Scientist: How does a nanobody grip a site where greasy helix and strand side chains lie beside loops full of polar groups? It has to cover the former while replacing any hydrogen bonds to water that it takes from the latter. Our target is ribosome-binding factor A from Candidatus Kinetoplastibacterium.

The target sequence: MKNNSTSNRNIRIAKQIQKDLSEIIRKTYSLNQVGVCTISRVELSVDYAHAKVYFTVFGLDHFEVECFLNKKSGWLHSCLYKILKIHTVPNIQFLYDSQFYETDKLLDLIKQANSSDNQFIN

The starting nanobody: EVQLVESGGGLVQPGRSLTLSCAASGFTVSSSVMGWYRQAPGKQRELVAAIYGTRIIYADSVKGRFTISRDNAKNSIYLQMNSLRPEDTALYYCARIVVLDDRLRAVWGQGTQVTVSS

Colleague: The structures here are predictions, and every binding verdict is computed from them rather than measured. Numbering runs sequentially along each chain, not by an antibody scheme. Each variant is built on the best design so far, the reference.

Scientist: Does V99Q+D102Q, in CDR3, favour binding or disfavour it?

Colleague: Disfavours it, by prediction. Binder V99 rests against target L31, G59 and L60 and shares a backbone hydrogen bond with G59, while binder D102 bonds to the backbone of target L31 and N32. The variant has no reliable pose. Glutamines may be too long here, but the two effects cannot be separated.

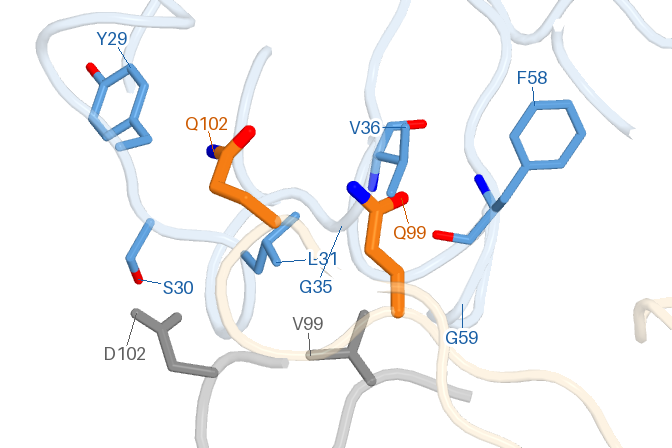
V99Q+D102Q overlaid on the reference pose, with old side chains gray, new ones orange and target residues, including L31 and G59, blue. In every panel, a dashed line is a polar contact in that particular model; only those that persist from model to model count as bonds in the text.

Scientist: Would swapping the reference for the R103L variant improve our hit?

Colleague: No, a predicted setback. R103 in CDR3 only grazes target L31, and the leucine variant cannot be placed confidently. So little contact doesn't explain the loss.

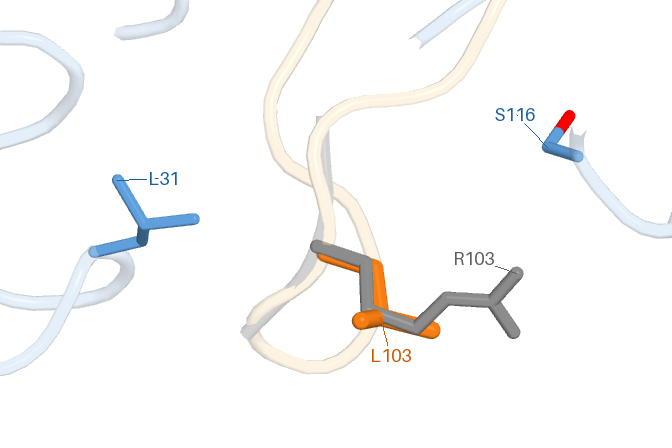
R103L beside target L31 and S116.

Scientist: Is binding worse or better with Y52P+T54L, in CDR2?

Colleague: Worse, as modelled. Binder Y52 lies against target F58 and Y101 and hydrogen-bonds to Y96 and the V57 backbone; binder T54 just brushes Y101. No dependable pose emerges. Proline removes both the aromatic ring and its hydroxyl, a plausible cause, though the leucine may contribute.

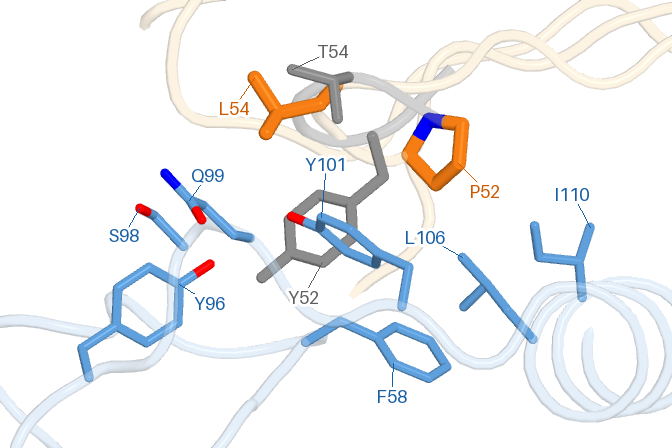
Y52P+T54L near target F58, Y96 and Y101.

Scientist: Is A106L an upgrade over the reference?

Colleague: No, it's a predicted downgrade. A106 in CDR3 sits just within reach of target A113 and D117. The variant's placement is uncertain, but there may be too little room for leucine.

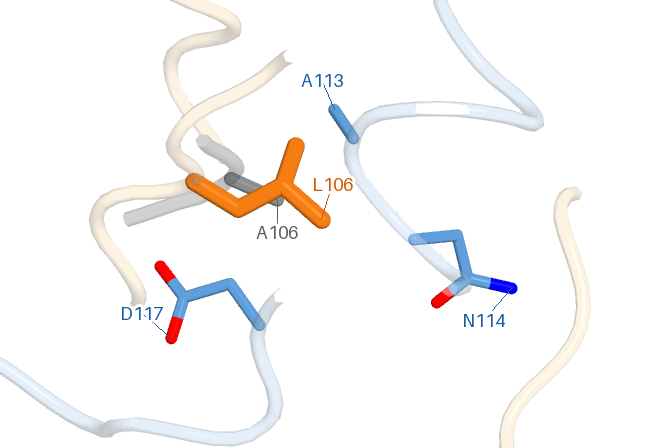
A106L on the reference pose, near target A113, N114 and D117.

Scientist: Does D102V favour binding or disfavour it?

Colleague: Disfavours it, in the prediction, and leaves the pose unresolved. Aspartate can accept hydrogen bonds from backbone amides, as it appears to at target L31 and N32. Valine's side chain cannot, which probably leaves that loop without a polar partner.

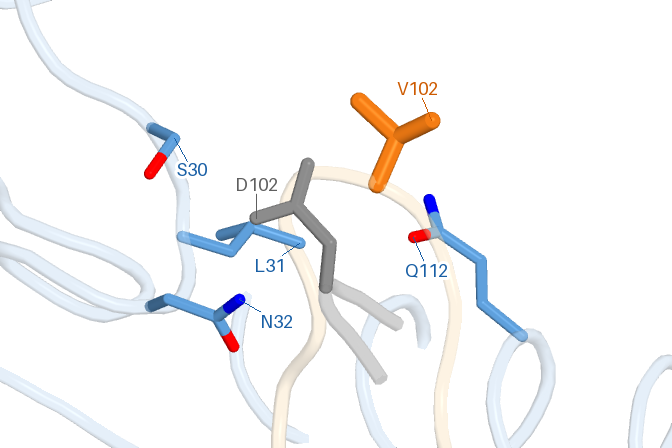
D102V on the reference pose, beside target S30, L31 and N32.

Scientist: Would moving to R103N improve our hit?

Colleague: No, a computed setback. Arginine's glancing contact with target L31 gives way to no trustworthy pose. Polar asparagine loses just as greasy leucine does, and the contacts don't say why.

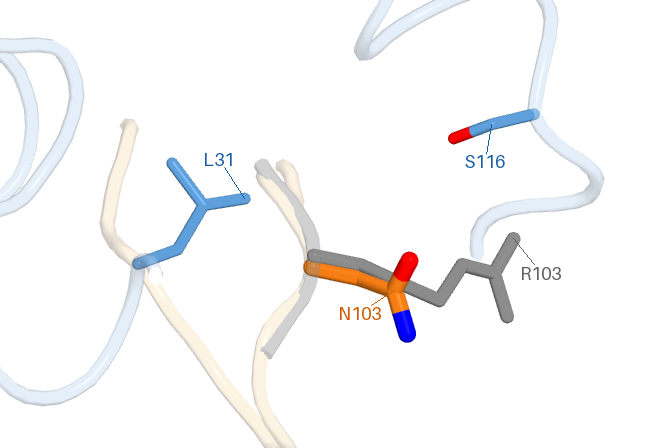
R103N near target L31 and S116.

Scientist: Is binding worse or better with R55T?

Colleague: Better, by prediction, so this becomes the reference. In CDR2, R55 leans on target Y101 and hydrogen-bonds to T103. Threonine instead bonds to the target's F100 backbone and touches F100 and L106. Its hydroxyl and methyl seem suited to a spot where exposed backbone adjoins hydrophobic side chains.

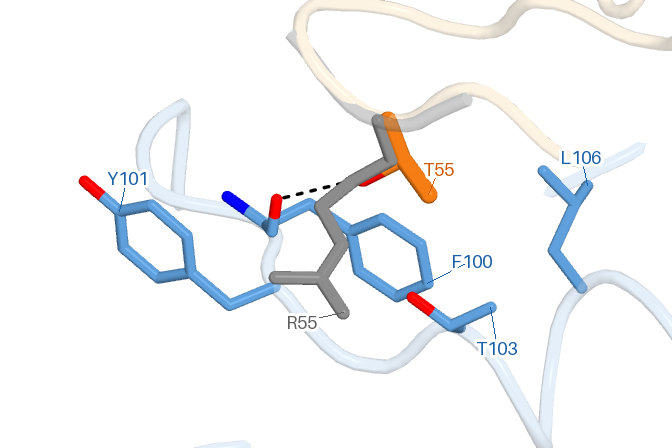
R55T among target F100, Y101, T103 and L106.

Scientist: Is R105Y an upgrade over that reference?

Colleague: No, it's a large predicted downgrade. R105 in CDR3 lies against target D117 and forms a salt bridge with it. The tyrosine variant finds no convincing pose, plausibly because a neutral ring cannot replace that charge pairing.

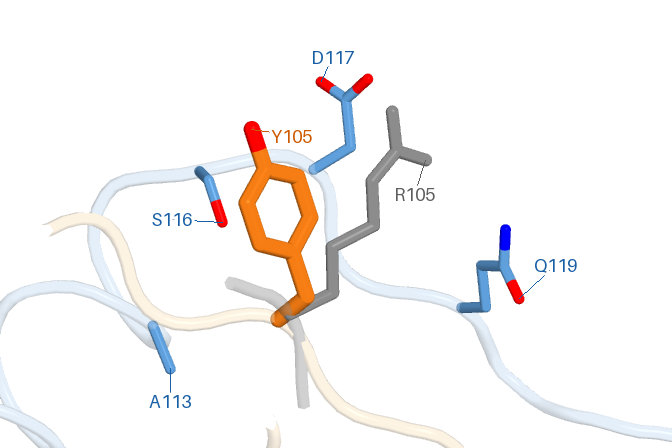
R105Y on the reference pose, near target S116, D117 and Q119.

Scientist: Does L104Y favour binding or disfavour it?

Colleague: Disfavours it, as modelled. L104 in CDR3 nestles against L109 and A113 on the target's helix, and its backbone bonds to target S116. Tyrosine's placement is unreliable; its larger, polar-tipped ring may fit this hydrophobic spot poorly.

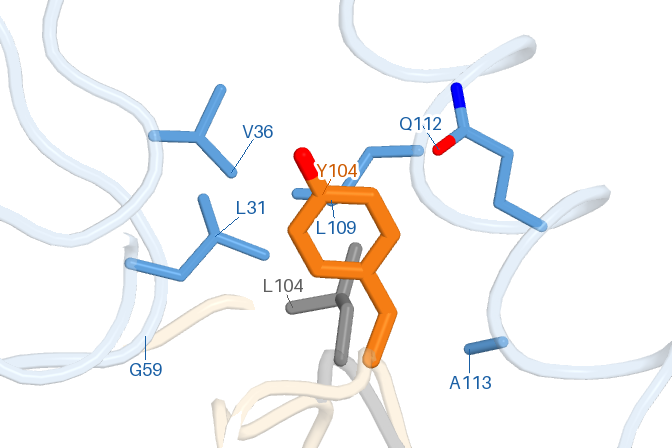
L104Y among target V36, L109 and A113.

Scientist: Would swapping the reference for T55W improve our hit?

Colleague: No, it's predicted to be a lateral change, so T55 stays. Tryptophan gives up the bond to target F100 but covers Y101, L106 and I110. In the framework, binder Y37 shifts its hydrogen bond from target N114 to the I110 backbone, and binder R45 gains bonds to N114, while contacts with target F120 and I121 are lost. The trades apparently cancel.

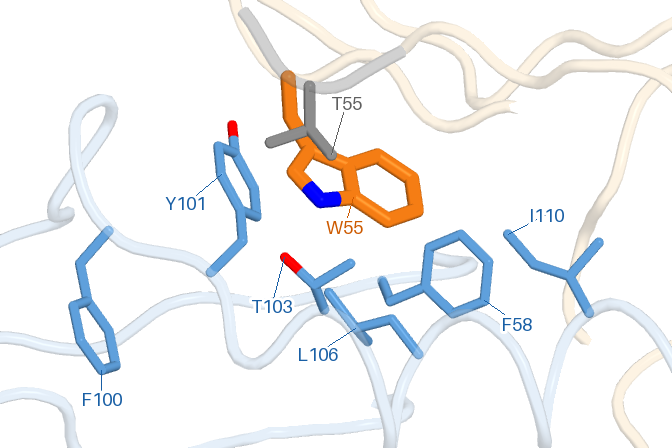
T55W near target F100, Y101, L106 and I110.

Scientist: Is binding worse or better with V99T?

Colleague: Far worse, by prediction, with no settled pose. Threonine has nearly valine's shape but replaces a methyl with a hydroxyl. Against target L31 and L60, that hydroxyl probably sheds water without finding a partner, which could also unsettle the backbone bond to target G59.

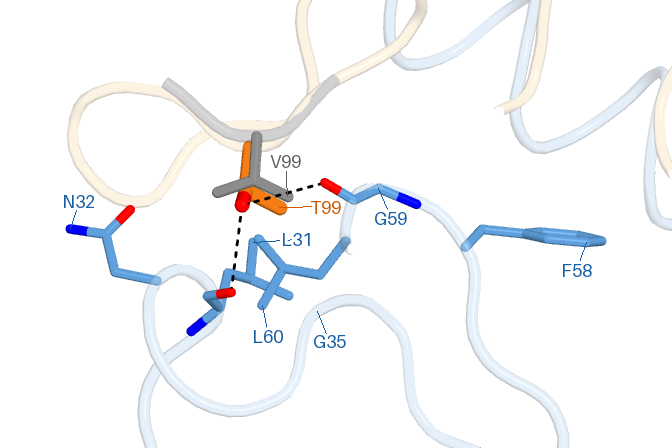
V99T beside target L31, G59 and L60.

Scientist: Is A106H an upgrade?

Colleague: No, it's a steep computed downgrade. The binder's alanine lightly touches target A113, N114, D117 and Q119, and the histidine variant cannot be positioned reliably. Together with leucine's result, that suggests a position can make little contact and still have no room for bulk.

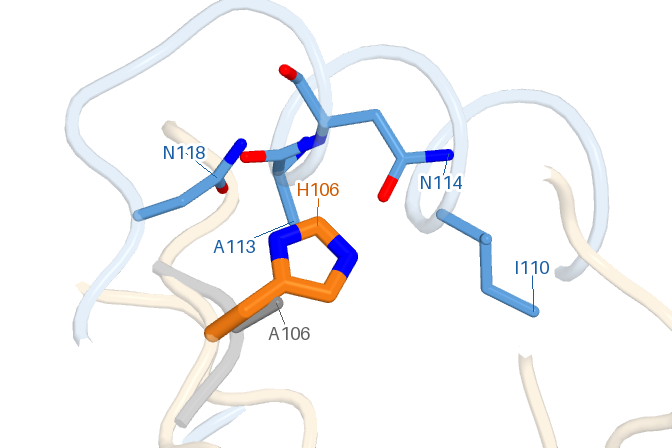
A106H on the reference pose, near target A113 and N114.

Scientist: Does I57V favour binding or disfavour it?

Colleague: Neither, it seems from the prediction, and I57 stays. Although one carbon smaller, valine reaches the same target T103, L106 and L107 from CDR2. Contacts elsewhere with target F120 and I121 drop away at no evident cost.

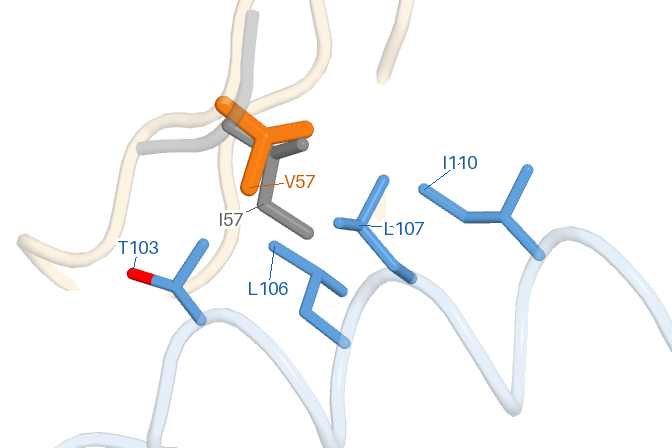
I57V facing target T103, L106 and L107.

Scientist: Would adopting L104V improve our hit?

Colleague: No, a modelled setback. Valine keeps target L109 and A113 and adds Q112, but the bond to S116 goes. Binder Y37 and A50 gain contact with target I110, yet binder V99 loses target L60 and its G59 bond, and binder D102 loses its bond to target S30. The shorter side chain may shift how the whole of CDR3 sits.

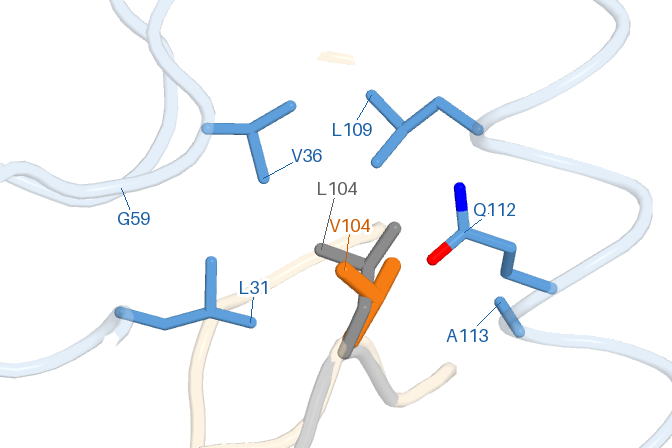
L104V near target L109, Q112 and A113.

Scientist: Is binding worse or better with D101Y+L104I?

Colleague: Much worse, as computed, and without a credible pose. Binder D101 only skims target N32, whereas L104 sits against the target's helix. Isoleucine branches next to the backbone, like valine, and may share its problem, but the new tyrosine could equally be responsible.

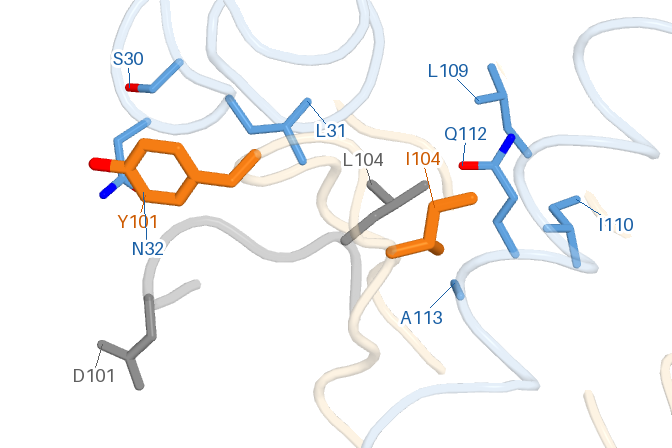
D101Y+L104I on the reference pose, near target N32, L109 and A113.

Scientist: Is V33Y, in CDR1, an upgrade over the reference?

Colleague: Yes, it's a predicted upgrade, carried forward with R55T. Valine touches target F58, L106 and I110; tyrosine keeps F58 and I110. Meanwhile binder V99 gains target N32, though contacts with target L109 and F120 are lost. The broad ring may cover that hydrophobic pair more fully, but the contacts alone don't explain the gain.

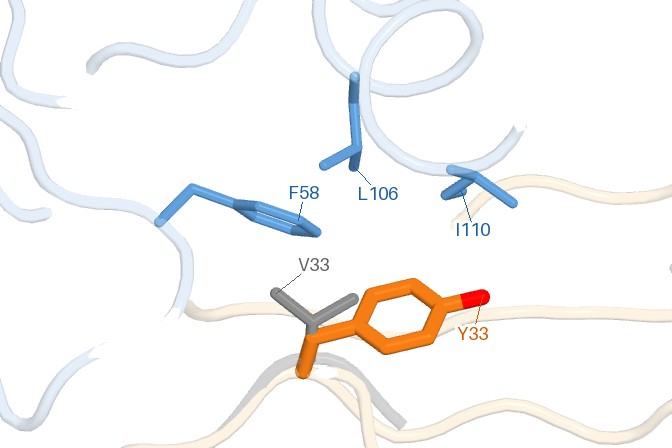
V33Y beside target F58, L106 and I110.

Scientist: Does S31R favour binding or disfavour it?

Colleague: Favours it, by prediction, and it joins the reference. This CDR1 serine scarcely reaches target D61 and H62. Arginine extends along D61, H62 and F63 and forms a salt bridge with D61. Its length and positive charge probably turn an underused edge into useful interface.

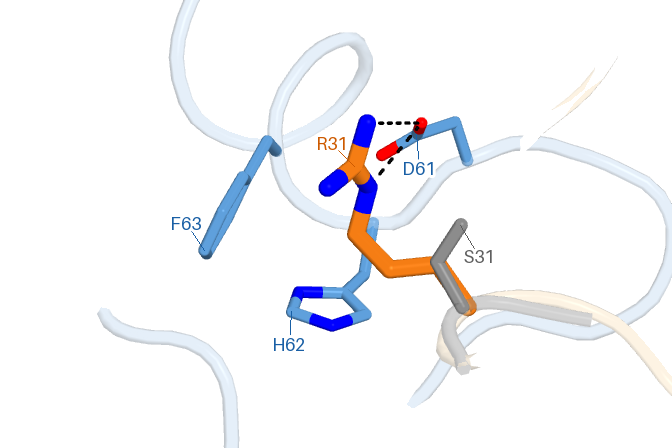
S31R alongside target D61, H62 and F63.

Scientist: Would swapping the reference for V98T+R103E improve our hit?

Colleague: Yes, a predicted improvement, and both mutations are kept. In CDR3, V98 hardly meets target G59, whereas threonine hydrogen-bonds to its backbone. Binder E103 stays peripheral, brushing target L31 and S116 but no longer Q119. The new bond is a tempting explanation, but neither mutation appears alone, so the charge reversal may matter too.

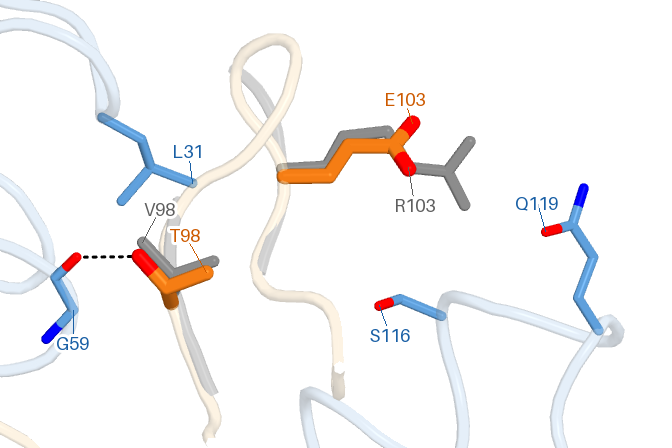
V98T+R103E near target L31, G59 and S116.

Scientist: Which design comes out best overall?

Colleague: The one carrying S31R+V33Y+R55T+V98T+R103E. Its predicted binding is far better than the starting design's, although confidence in the modelled interface is only moderate.

Its sequence: EVQLVESGGGLVQPGRSLTLSCAASGFTVSRSYMGWYRQAPGKQRELVAAIYGTTIIYADSVKGRFTISRDNAKNSIYLQMNSLRPEDTALYYCARITVLDDELRAVWGQGTQVTVSS

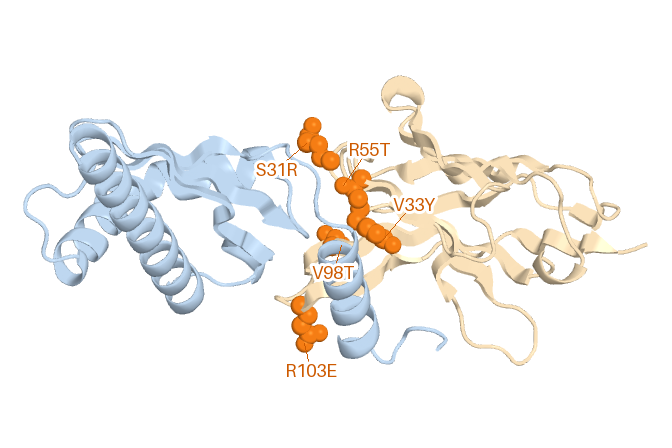
The whole final complex, with the target pale blue, the binder pale orange and side chains that differ from the start as orange spheres.

Scientist: So what does this target want from a binder?

Colleague: The predictions favour a hydrophobic centre bordered by well-placed polar groups. Binder Y33, Y52 and I97 gather around target F58, while isoleucine or valine at binder position 57 meets the helix at L106 and L107. In CDR3, they favour nonpolar valine at 99, leucine's shape at 104, aspartate at 102 for the target's loop backbone, and arginine at 105, which can pair with target D117.

At the edges, they favour a long, positive side chain at binder position 31 facing target D61, and threonine or tryptophan at 55, both of which reach target L106. Binder T98, bonding to the target's G59 backbone, is supported only together with E103. They argue against bulk at binder position 106, polarity at 99, a greasy replacement at 102, tyrosine at 105, leucine or asparagine at 103, reshaping L104, and the Y52P+T54L pair.